# Redesigning a nanobody against a DUF1284 domain-containing protein

The surface covered by the binder is made of helices and the loops between them. One helix supplies F127 at its center, with W124, D126, Q130, I131, R133 and E134 around it. Beside it lie E24 and V27 on a second helix, H59 and V63 on a third, and two loops, R18 to T23 and S64 to H66. The patch is therefore mixed: greasy and aromatic in the middle, with charged and polar groups and exposed backbone around it.

The target is a DUF1284 domain-containing protein from Rhizobium, and the sequence used may be only one domain of it. The binder is a nanobody, numbered here sequentially along the chain rather than by an antibody scheme.

Target sequence: MVPVRLRGHHFLCVLTYRGYGYTEPFVENMTRLVGEIEAGRPVILCKGPDDICGGFTQHCRTVSDHDCGQPHTREMDQTAVEAINALVPVQSGEPFVMDAAMIAALRSGFADNSIRKACLRCSWSDFCTQIAREEYADVKLFET

Starting binder sequence: EVQLVESGGGLVQAGGSLRLSCVASGILEKYHMLAWYRQPPGNERDWVATIAGSNTLYADSVKGRFTVSRDNAKNTLYLQMNSLEPEDTATYYCWDYRRGIWGQGTLVTVSS

Structure prediction before any mutation:
């Protein structure tokens, strides 16, 4: 099965995903990908825009100022990889399955802020913090 | 271009209520993520509440007292603030996650 390509900081974003995003096509794409990850589709670390970014169409860019290719977004990815490397095999270069135990470990580190240095540069950070404080209620990945 | 204009701020006594409005000049859609932030005097902006589709989330300090809602036909985001406390005194801003823009703010002063 072709793995889902995830950039570094998106390994954090999937932990709190509750069906929100920049545009309807973005949300439809991310919801599908998260469901496939939960069902056992392997993931692989990529540099730059990933399959979640692939939900940005020409229409999405005309109604949003977000640009997945910007240098600060690549810096967020590097910071995220450094933070999560001990918990998930992102630097192996090989696809892997994000199972419930792995997601639980990431969520624990997310809740105590030990892996969230990349989120300091994200305008969504407060929203995601509150989801973790509510113990990940209604998330789309391994709902608790 | 899209602009956000807050209104409804003012002076209110502790225990009182206010409803803030934020009018967007563009079209609001189902997935248009919007938030309220507040900046107490001499402090940084603090997150208050977010609405995105059916998702509403609140900071612990306001949960149970504040309600965020929106009327897409009027392109308006609302914040209903009940049981106001002096520590709720701040300039309240709306934030559009999609476009990365802030409103100009509306001042709320809660007297004891």
């Amino acid at each position: 099965m072709v793995p889902v390509r995830l950039r570094g900081h998106h390994f954090l974003c999937v932990l709190t995903y509750r069906g929100y995003g920049y545009t309807e096509p973005f949300v439809e794409n991310m919801t599908r990908l998260v469901g496939e990850i939960e069902a056992g589709r392997p993931v692989i670390l990529c540099k730059g825009p990933d399959d979640i970014c692939g939900g940005f169409t020409q229409h999405c860019r005309t109604v949003s100022d977000h640009d997945c290719g910007q240098p600060h977004t690549r810096e967020m990815d590097q910071t995220a990889v450094e933070a999560i490397n001990a918990l998930v095999p992102v630097q192996s270069g090989e696809p892997f399955v994000m199972d419930a135990a792995m997601i639980a470990a990431l969520r624990s580190g997310f809740a105590d802020n030990s892996i969230r240095k990349a989120c300091l540069r994200c305008s969504w950070s407060d929203f995601c913090t509150q989801i973790a404080r509510e113990e990940y209620a209604d998330v789309k990945l391994f709902e608790t | 271009e899209v602009q956000l204009v807050e209104s409804g701020g003012g002076l209110v006594q502790a225990g009182g209520s206010l409803r803030l409005s934020c009018v967007a000049s563009g079209i609001l859609e189902k997935y248009h993520m919007l938030a309220w932030y507040r900046q107490p005097p001499g402090n940084e902006r603090d997150w208050v509440a977010t609405i995105a589709g059916s998702n509403t989330l609140y900071a612990d300090s306001v949960k149970g007292r504040f309600t965020v809602s929106r009327d897409n036909a009027k392109n308006t985001l609302y914040l209903q603030m009940n049981s106001l406390e002096p520590e709720d005194t701040a300039t309240y801003y709306c934030w559009d996650y999609r476009r990365g823009i802030w409103g100009q703010g509306t001042l709320v002063t809660v007297s004891s």

Structures and outcomes alike were computed, not measured: each effect came from comparing how a structure prediction model rated the interfaces.

In the starting model, the binder's M33, T50 and L57 packed against the target's F127, and L57 also reached Q130 and I131. W47 lay on D126 and Q130, while Y37 hydrogen-bonded to D126. Binder K63 formed a salt bridge with E134, and D60 hydrogen-bonded to Q130. In CDR1, Y31 rested on E24 and V27. In CDR2, N55 held R18; in CDR3, Y97 covered S123 and W124, and R98 met Y22, V63 and S64. Each design below changed the baseline, meaning the best design so far.

1. The first design carried the swap R98->H, in CDR3. In the presence of R98->H, binding to the target appeared enhanced in the prediction, and the design became the baseline. The arginine side chain had hydrogen-bonded to the backbone of Y22 and packed on V63 and S64. The histidine packed on Y22 and S64 instead, and its backbone kept the bond to S64 and added one to the backbone of D65. Elsewhere, binder E29 gained a hydrogen bond to H59. A long, charged side chain was probably not needed here.

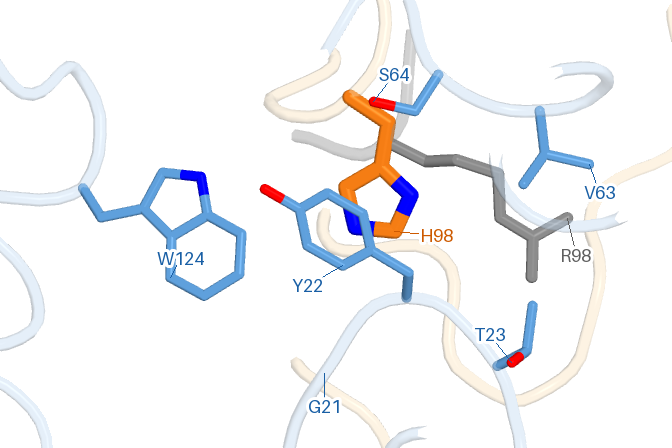
Close-up of R98->H near target residues G21, Y22, T23, V63, S64 and W124, with the old side chain gray, the new one orange and the target blue. Here and below, any dashes link polar atoms that lie close in one sampled model; only those that persist from model to model count as bonds in the text.

2. The next design combined Y58->A in CDR2 with H98->R, which put back the original arginine. With Y58->A/H98->R applied, binding to the target was presumably reduced, and the baseline stayed. Y58 had used its backbone to hydrogen-bond to Q130; A58 hardly met that residue. R98 recovered its earlier contacts with Y22, V63 and S64, but the bond between binder E29 and target H59 disappeared. The loss may reflect the smaller side chain at 58, the returning arginine or both, and this design cannot separate them.

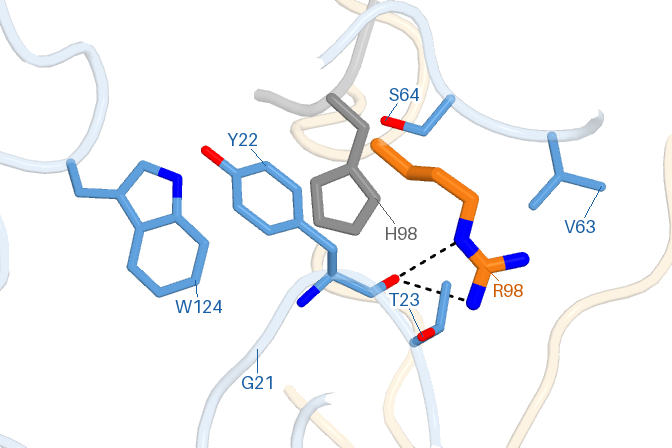
Close-up of H98->R near target residues G21, Y22, T23, V63, S64 and W124.

3. Position 98 changed again, this time with H98->L. Binding-wise, the H98->L variant was predicted to be improved, and it became the new baseline. Leucine packed on Y22, V63 and S64, where histidine had touched only Y22 and S64, and its backbone kept the bond to S64 while losing the one to D65. Nearby, binder M33 gained contact with G21, and R99 let go of T62 and V63. The likeliest gain is the apolar contact between leucine and V63.

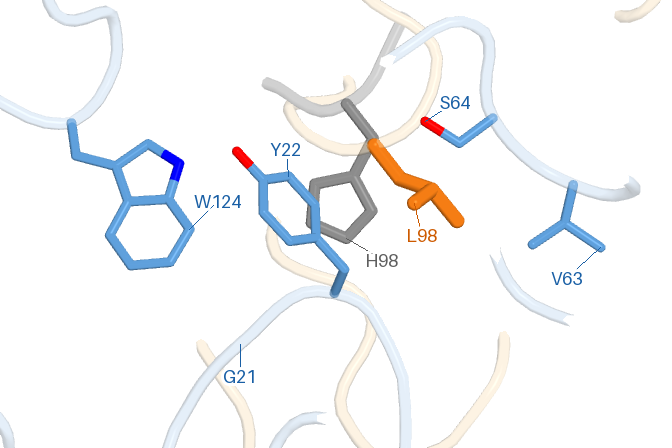
Close-up of H98->L near target residues G21, Y22, V63, S64 and W124.

4. In CDR1, the swap was Y31->F, which removes a single hydroxyl. Predicted affinity for the target after Y31->F: reduced, so the baseline was kept. Both the tyrosine and the phenylalanine packed on T23, E24 and V27, so the position's own contacts do not explain the result. The differences lay elsewhere: binder E29 lost its bond to H59, N55 its bond to the R18 side chain, and L98 its packing on V63. The hydroxyl may have helped indirectly, but the model does not show how.

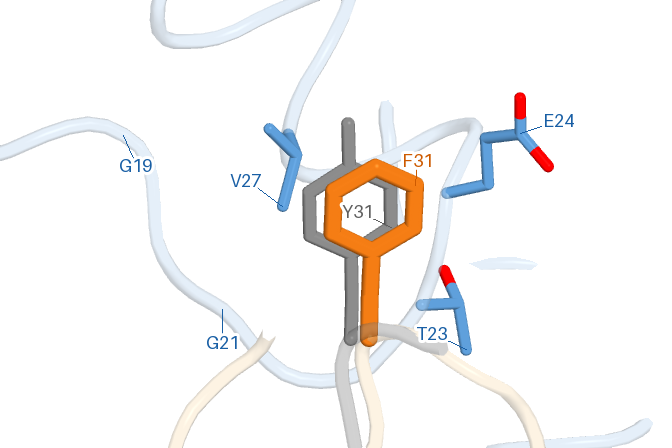
Close-up of Y31->F near target residues G19, G21, T23, E24 and V27.

5. Y97->W replaced one CDR3 aromatic with a larger one. In the presence of Y97->W, binding to the target appeared severely diminished in the prediction, and the baseline stood. Y97 had been packed against S123, W124 and F127. With tryptophan the model did not settle on a placement it trusted, so there are no new contacts to compare. Since both residues are aromatic, the extra bulk is the likelier problem.

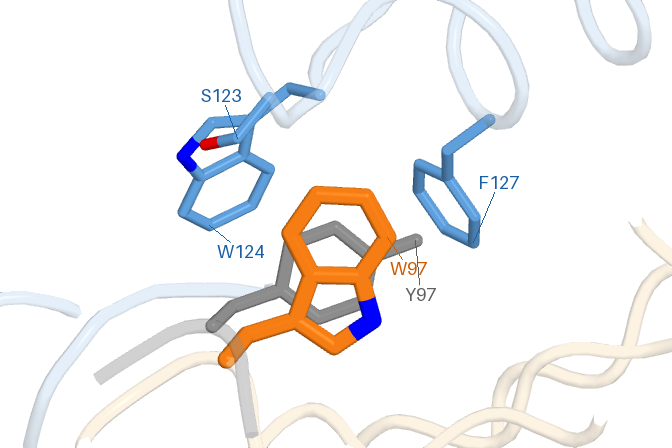
Close-up of Y97->W near target residues S123, W124 and F127.

6. L98->I exchanged leucine for an isomer of the same size, branched differently. With L98->I applied, binding to the target was presumably reduced, and the leucine stayed in the baseline. Isoleucine made the same listed contacts, packing on Y22, V63 and S64 with the backbone bond to S64 intact. The only recorded loss was between binder M33 and target G21. Side-chain shape may matter here, but the contacts say little about why.

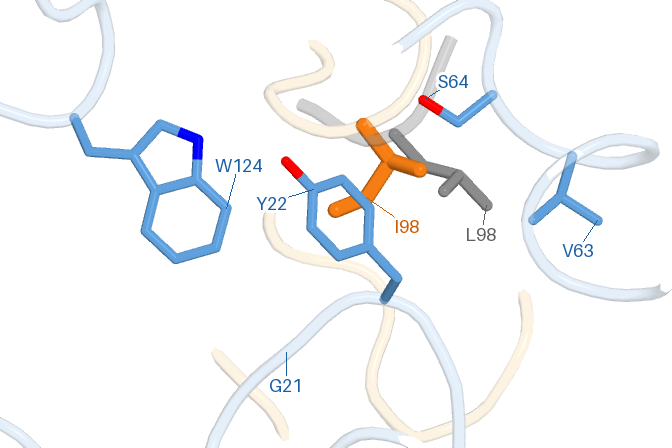
Close-up of L98->I near target residues G21, Y22, V63, S64 and W124.

7. T50->I altered a CDR2 residue facing the middle of the patch. Binding-wise, the T50->I variant was predicted to be badly impaired, and it was not carried forward. T50 had packed on F127, a modest contact for a small side chain. The model gave no reliable pose for the isoleucine version. Isoleucine is bulkier than threonine and has no hydroxyl; either difference could be at fault.

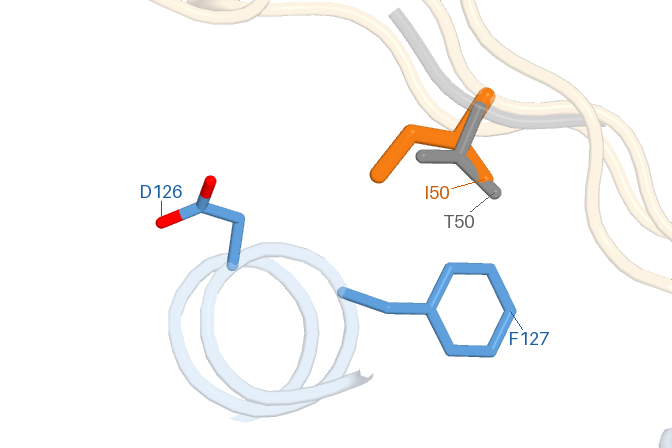
Close-up of T50->I near target residues D126 and F127.

8. Two neighbors in CDR2 changed together in L57->K/Y58->P. Predicted affinity for the target after L57->K/Y58->P: greatly reduced, leaving the baseline as it was. L57 had packed on F127, Q130 and I131, while Y58 made only marginal contact with Q130. No dependable arrangement emerged for the double variant. Lysine would bring a positive charge to a largely apolar contact, a plausible cause, but the proline changed at the same time and its share is unknown.

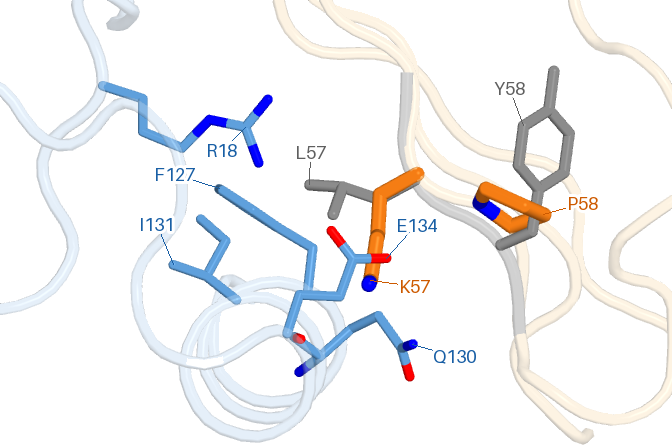
Close-up of L57->K/Y58->P, laid onto the earlier design's pose, near target residues R18, F127, Q130, I131 and E134.

9. L57->N tested a polar, uncharged side chain at the same CDR2 position. In the presence of L57->N, binding to the target appeared strongly diminished in the prediction, and the baseline remained. The leucine's packing on F127, Q130 and I131 was the contact at stake, and the asparagine variant could not be placed with confidence. Asparagine is shorter and more polar, so it probably could not replace the greasy contact with F127 and I131.

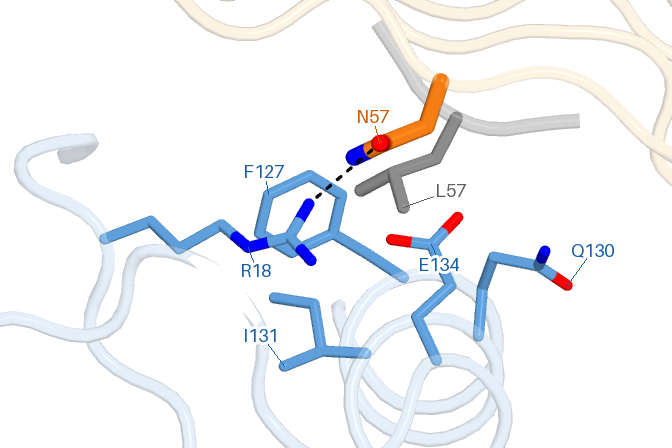
Close-up of L57->N near target residues R18, F127, Q130, I131 and E134.

10. This design paired N55->H in CDR2 with L98->N in CDR3. With N55->H/L98->N applied, binding to the target was presumably enhanced, and both swaps entered the baseline. N55 had bonded to R18, backbone and side chain; H55 bonded to the backbone of R18 and G19 and packed on R18 and Y20. N98 gave up leucine's contact with V63, but its side chain hydrogen-bonded to the backbone of Y22, and its own backbone regained the bond to D65. Polar side chains able to bond with exposed loop backbone may explain the gain, though the credit cannot be divided between the two.

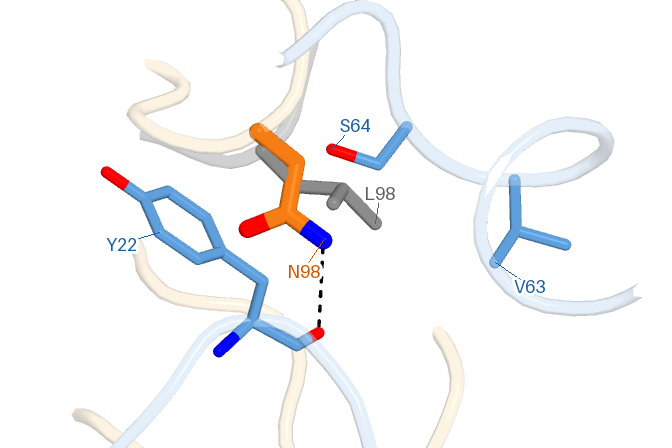
Close-up of L98->N near target residues Y22, V63 and S64.

11. N98->S then tried a smaller polar residue at 98. Binding-wise, the N98->S variant was predicted to be heavily impaired, and asparagine was retained. N98 had bonded through its side chain to the backbone of Y22, packed on Y22 and S64, and bonded through its backbone to S64 and D65. With serine, no pose was reliable enough to read. Serine is polar too, so polarity alone was evidently not enough; its shorter side chain may not reach as far.

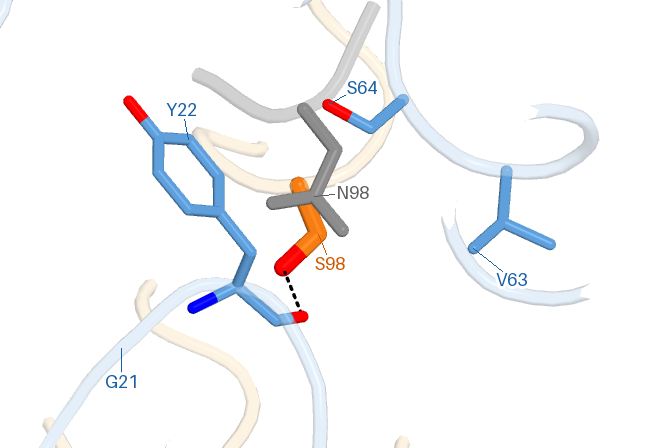
Close-up of N98->S near target residues G21, Y22, V63 and S64.

12. L57->F kept position 57 apolar but made it larger and aromatic. Predicted affinity for the target after L57->F: much reduced, so leucine stayed. The established contacts were again those with F127, Q130 and I131, and the phenylalanine variant yielded no pose worth trusting. As this swap preserved the greasy character, size or shape is the more probable obstacle.

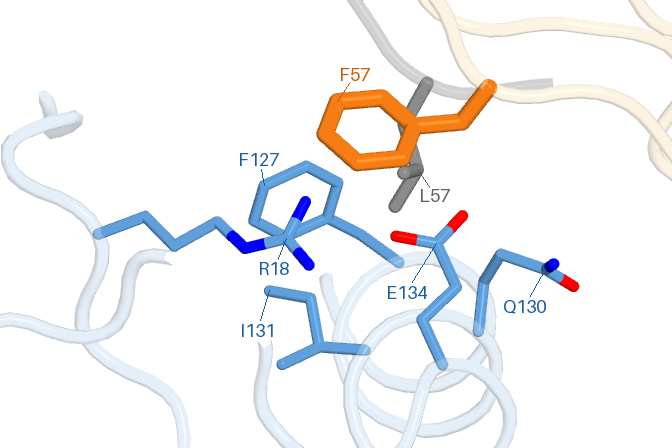
Close-up of L57->F near target residues R18, F127, Q130, I131 and E134.

13. R99->H changed the CDR3 residue next to N98. In the presence of R99->H, binding to the target appeared enhanced in the prediction, and the design became the baseline. R99 had only grazed V63 and D65. H99 hydrogen-bonded to D65 and to the backbone of V63, and packed on S64. N98 also gained a bond to the V63 backbone, while H55 lost its packing on Y20. The shorter, aromatic histidine probably suited this loop edge better than the long arginine.

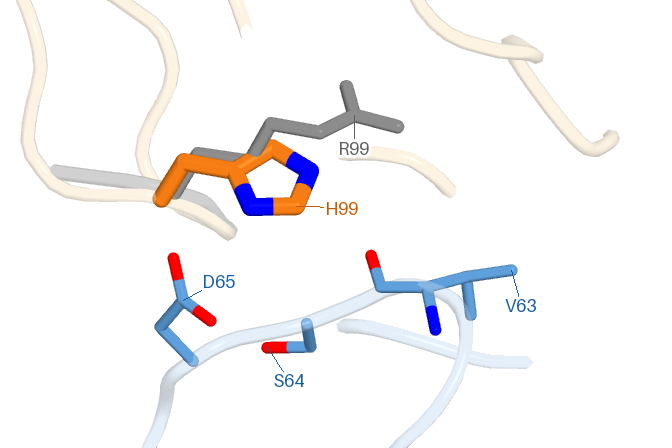
Close-up of R99->H near target residues V63, S64 and D65.

14. T50->S trimmed one methyl group from the CDR2 threonine. With T50->S applied, binding to the target was presumably much reduced, and the baseline held. Serine still packed on F127, as threonine had. Around it, H55 regained contact with Y20 and M33 lost contact with Y22. Serine keeps the hydroxyl, so the missing methyl is the natural suspect, but these small shifts do not account for so large a drop.

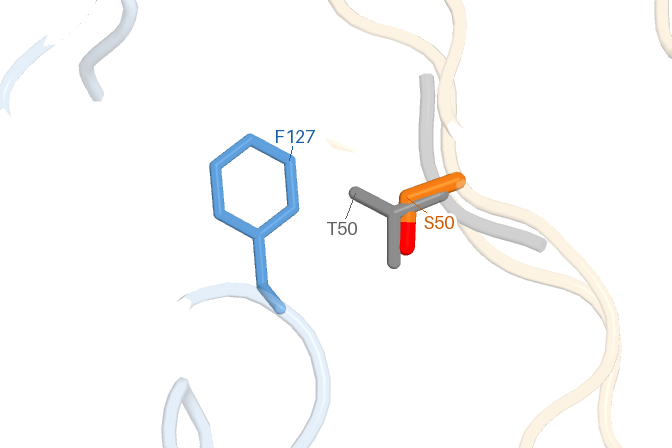
Close-up of T50->S near target residue F127.

15. E29->D shortened an acidic CDR1 side chain without changing its charge. Binding-wise, the E29->D variant was predicted to be greatly impaired, and glutamate was kept. E29 had hydrogen-bonded to H59 and packed on V63; D29 lost the bond and only skimmed V63. H55 also lost its bond to the G19 backbone, and H99 its bond to the V63 backbone. The shorter side chain probably could not reach H59.

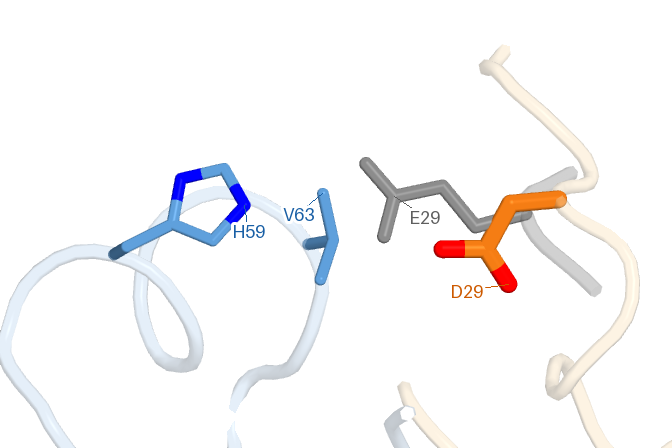
Close-up of E29->D near target residues H59 and V63.

16. L57->Q placed a longer polar side chain at 57. Predicted affinity for the target after L57->Q: far lower, and the baseline was unchanged. Leucine's packing on F127, Q130 and I131 had no readable replacement, because the model offered no firm pose. Glutamine is closer to leucine in length than asparagine is, so its polarity is the likelier fault.

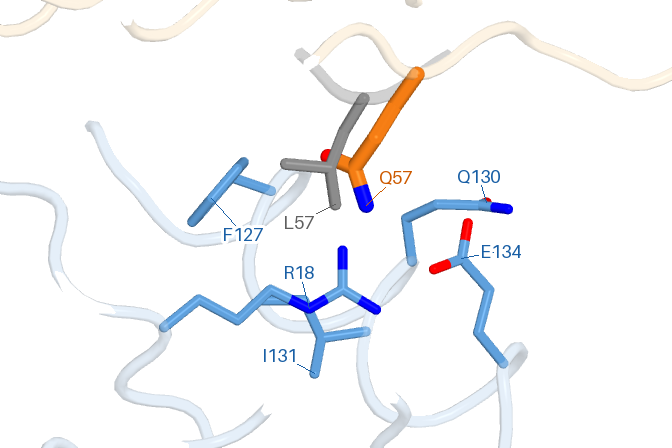
Close-up of L57->Q near target residues R18, F127, Q130, I131 and E134.

17. L57->K tested lysine by itself, with Y58 left in place. In the presence of L57->K, binding to the target appeared sharply diminished in the prediction, and leucine remained in the baseline. The contacts with F127, Q130 and I131 were once more the ones at risk, and once more no credible pose appeared. Lysine alone was thus enough for a large predicted loss, probably because its charge suits this apolar contact poorly. What proline at 58 added earlier remains unknown.

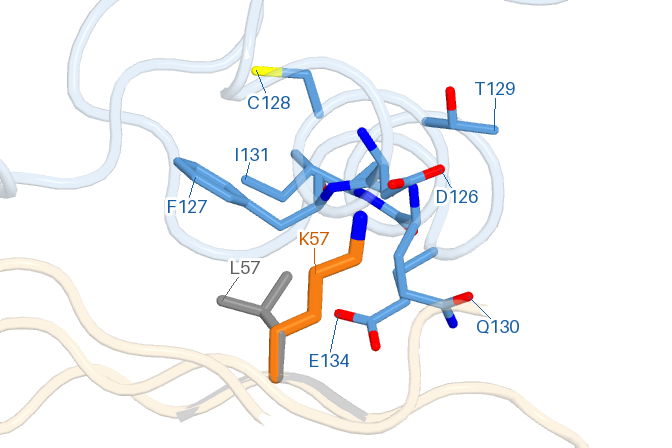
Close-up of L57->K, laid onto the earlier design's pose, near target residues D126, F127, C128, T129, Q130, I131 and E134.

The overall best was the design that introduced R99->H. It differed from the start by N55->H, R98->N and R99->H, and its predicted binding was far stronger.

Final binder sequence: EVQLVESGGGLVQAGGSLRLSCVASGILEKYHMLAWYRQPPGNERDWVATIAGSHTLYADSVKGRFTVSRDNAKNTLYLQMNSLEPEDTATYYCWDYNHGIWGQGTLVTVSS

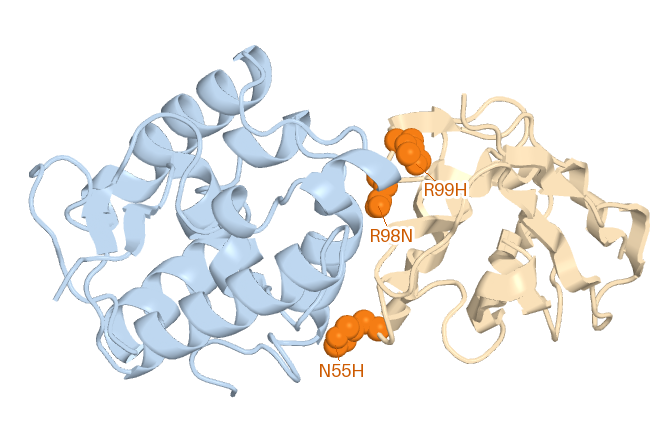
The whole final complex, with the target pale blue, the binder pale orange and the side chains that differ from the start shown as orange spheres.

For this target, the predictions favor a snug apolar center with polar groups at the rim. At 57, against F127 and I131, they favor leucine: lysine, asparagine, glutamine and phenylalanine were all much worse, so both polarity and aromatic bulk are best avoided. At 50, threonine is favored, since both a larger and a smaller residue cost a great deal. Tyrosine is preferred to tryptophan at 97, beside W124, and to phenylalanine at 31, although the contacts leave that second preference unexplained.

Around the target's Y22 to D65 edge, the binder's CDR3 does best with side chains that can hydrogen-bond to backbone. Histidine at 99 was preferred to arginine. At 98, leucine beat histidine and isoleucine, and histidine beat arginine; asparagine moved ahead only in company with histidine at 55, so those two are best regarded as a pair. Serine at 98 is one to avoid. At 29, glutamate is favored for reaching H59, and aspartate appears too short.

Binder residues M33, Y37, W47, D60 and K63 also carry the modelled interface, through packing, hydrogen bonds and salt bridges, with K63 facing the acidic E134. They were never varied, so keeping them is the cautious choice, not a tested one. Y58 changed only alongside other residues, and its own importance remains open.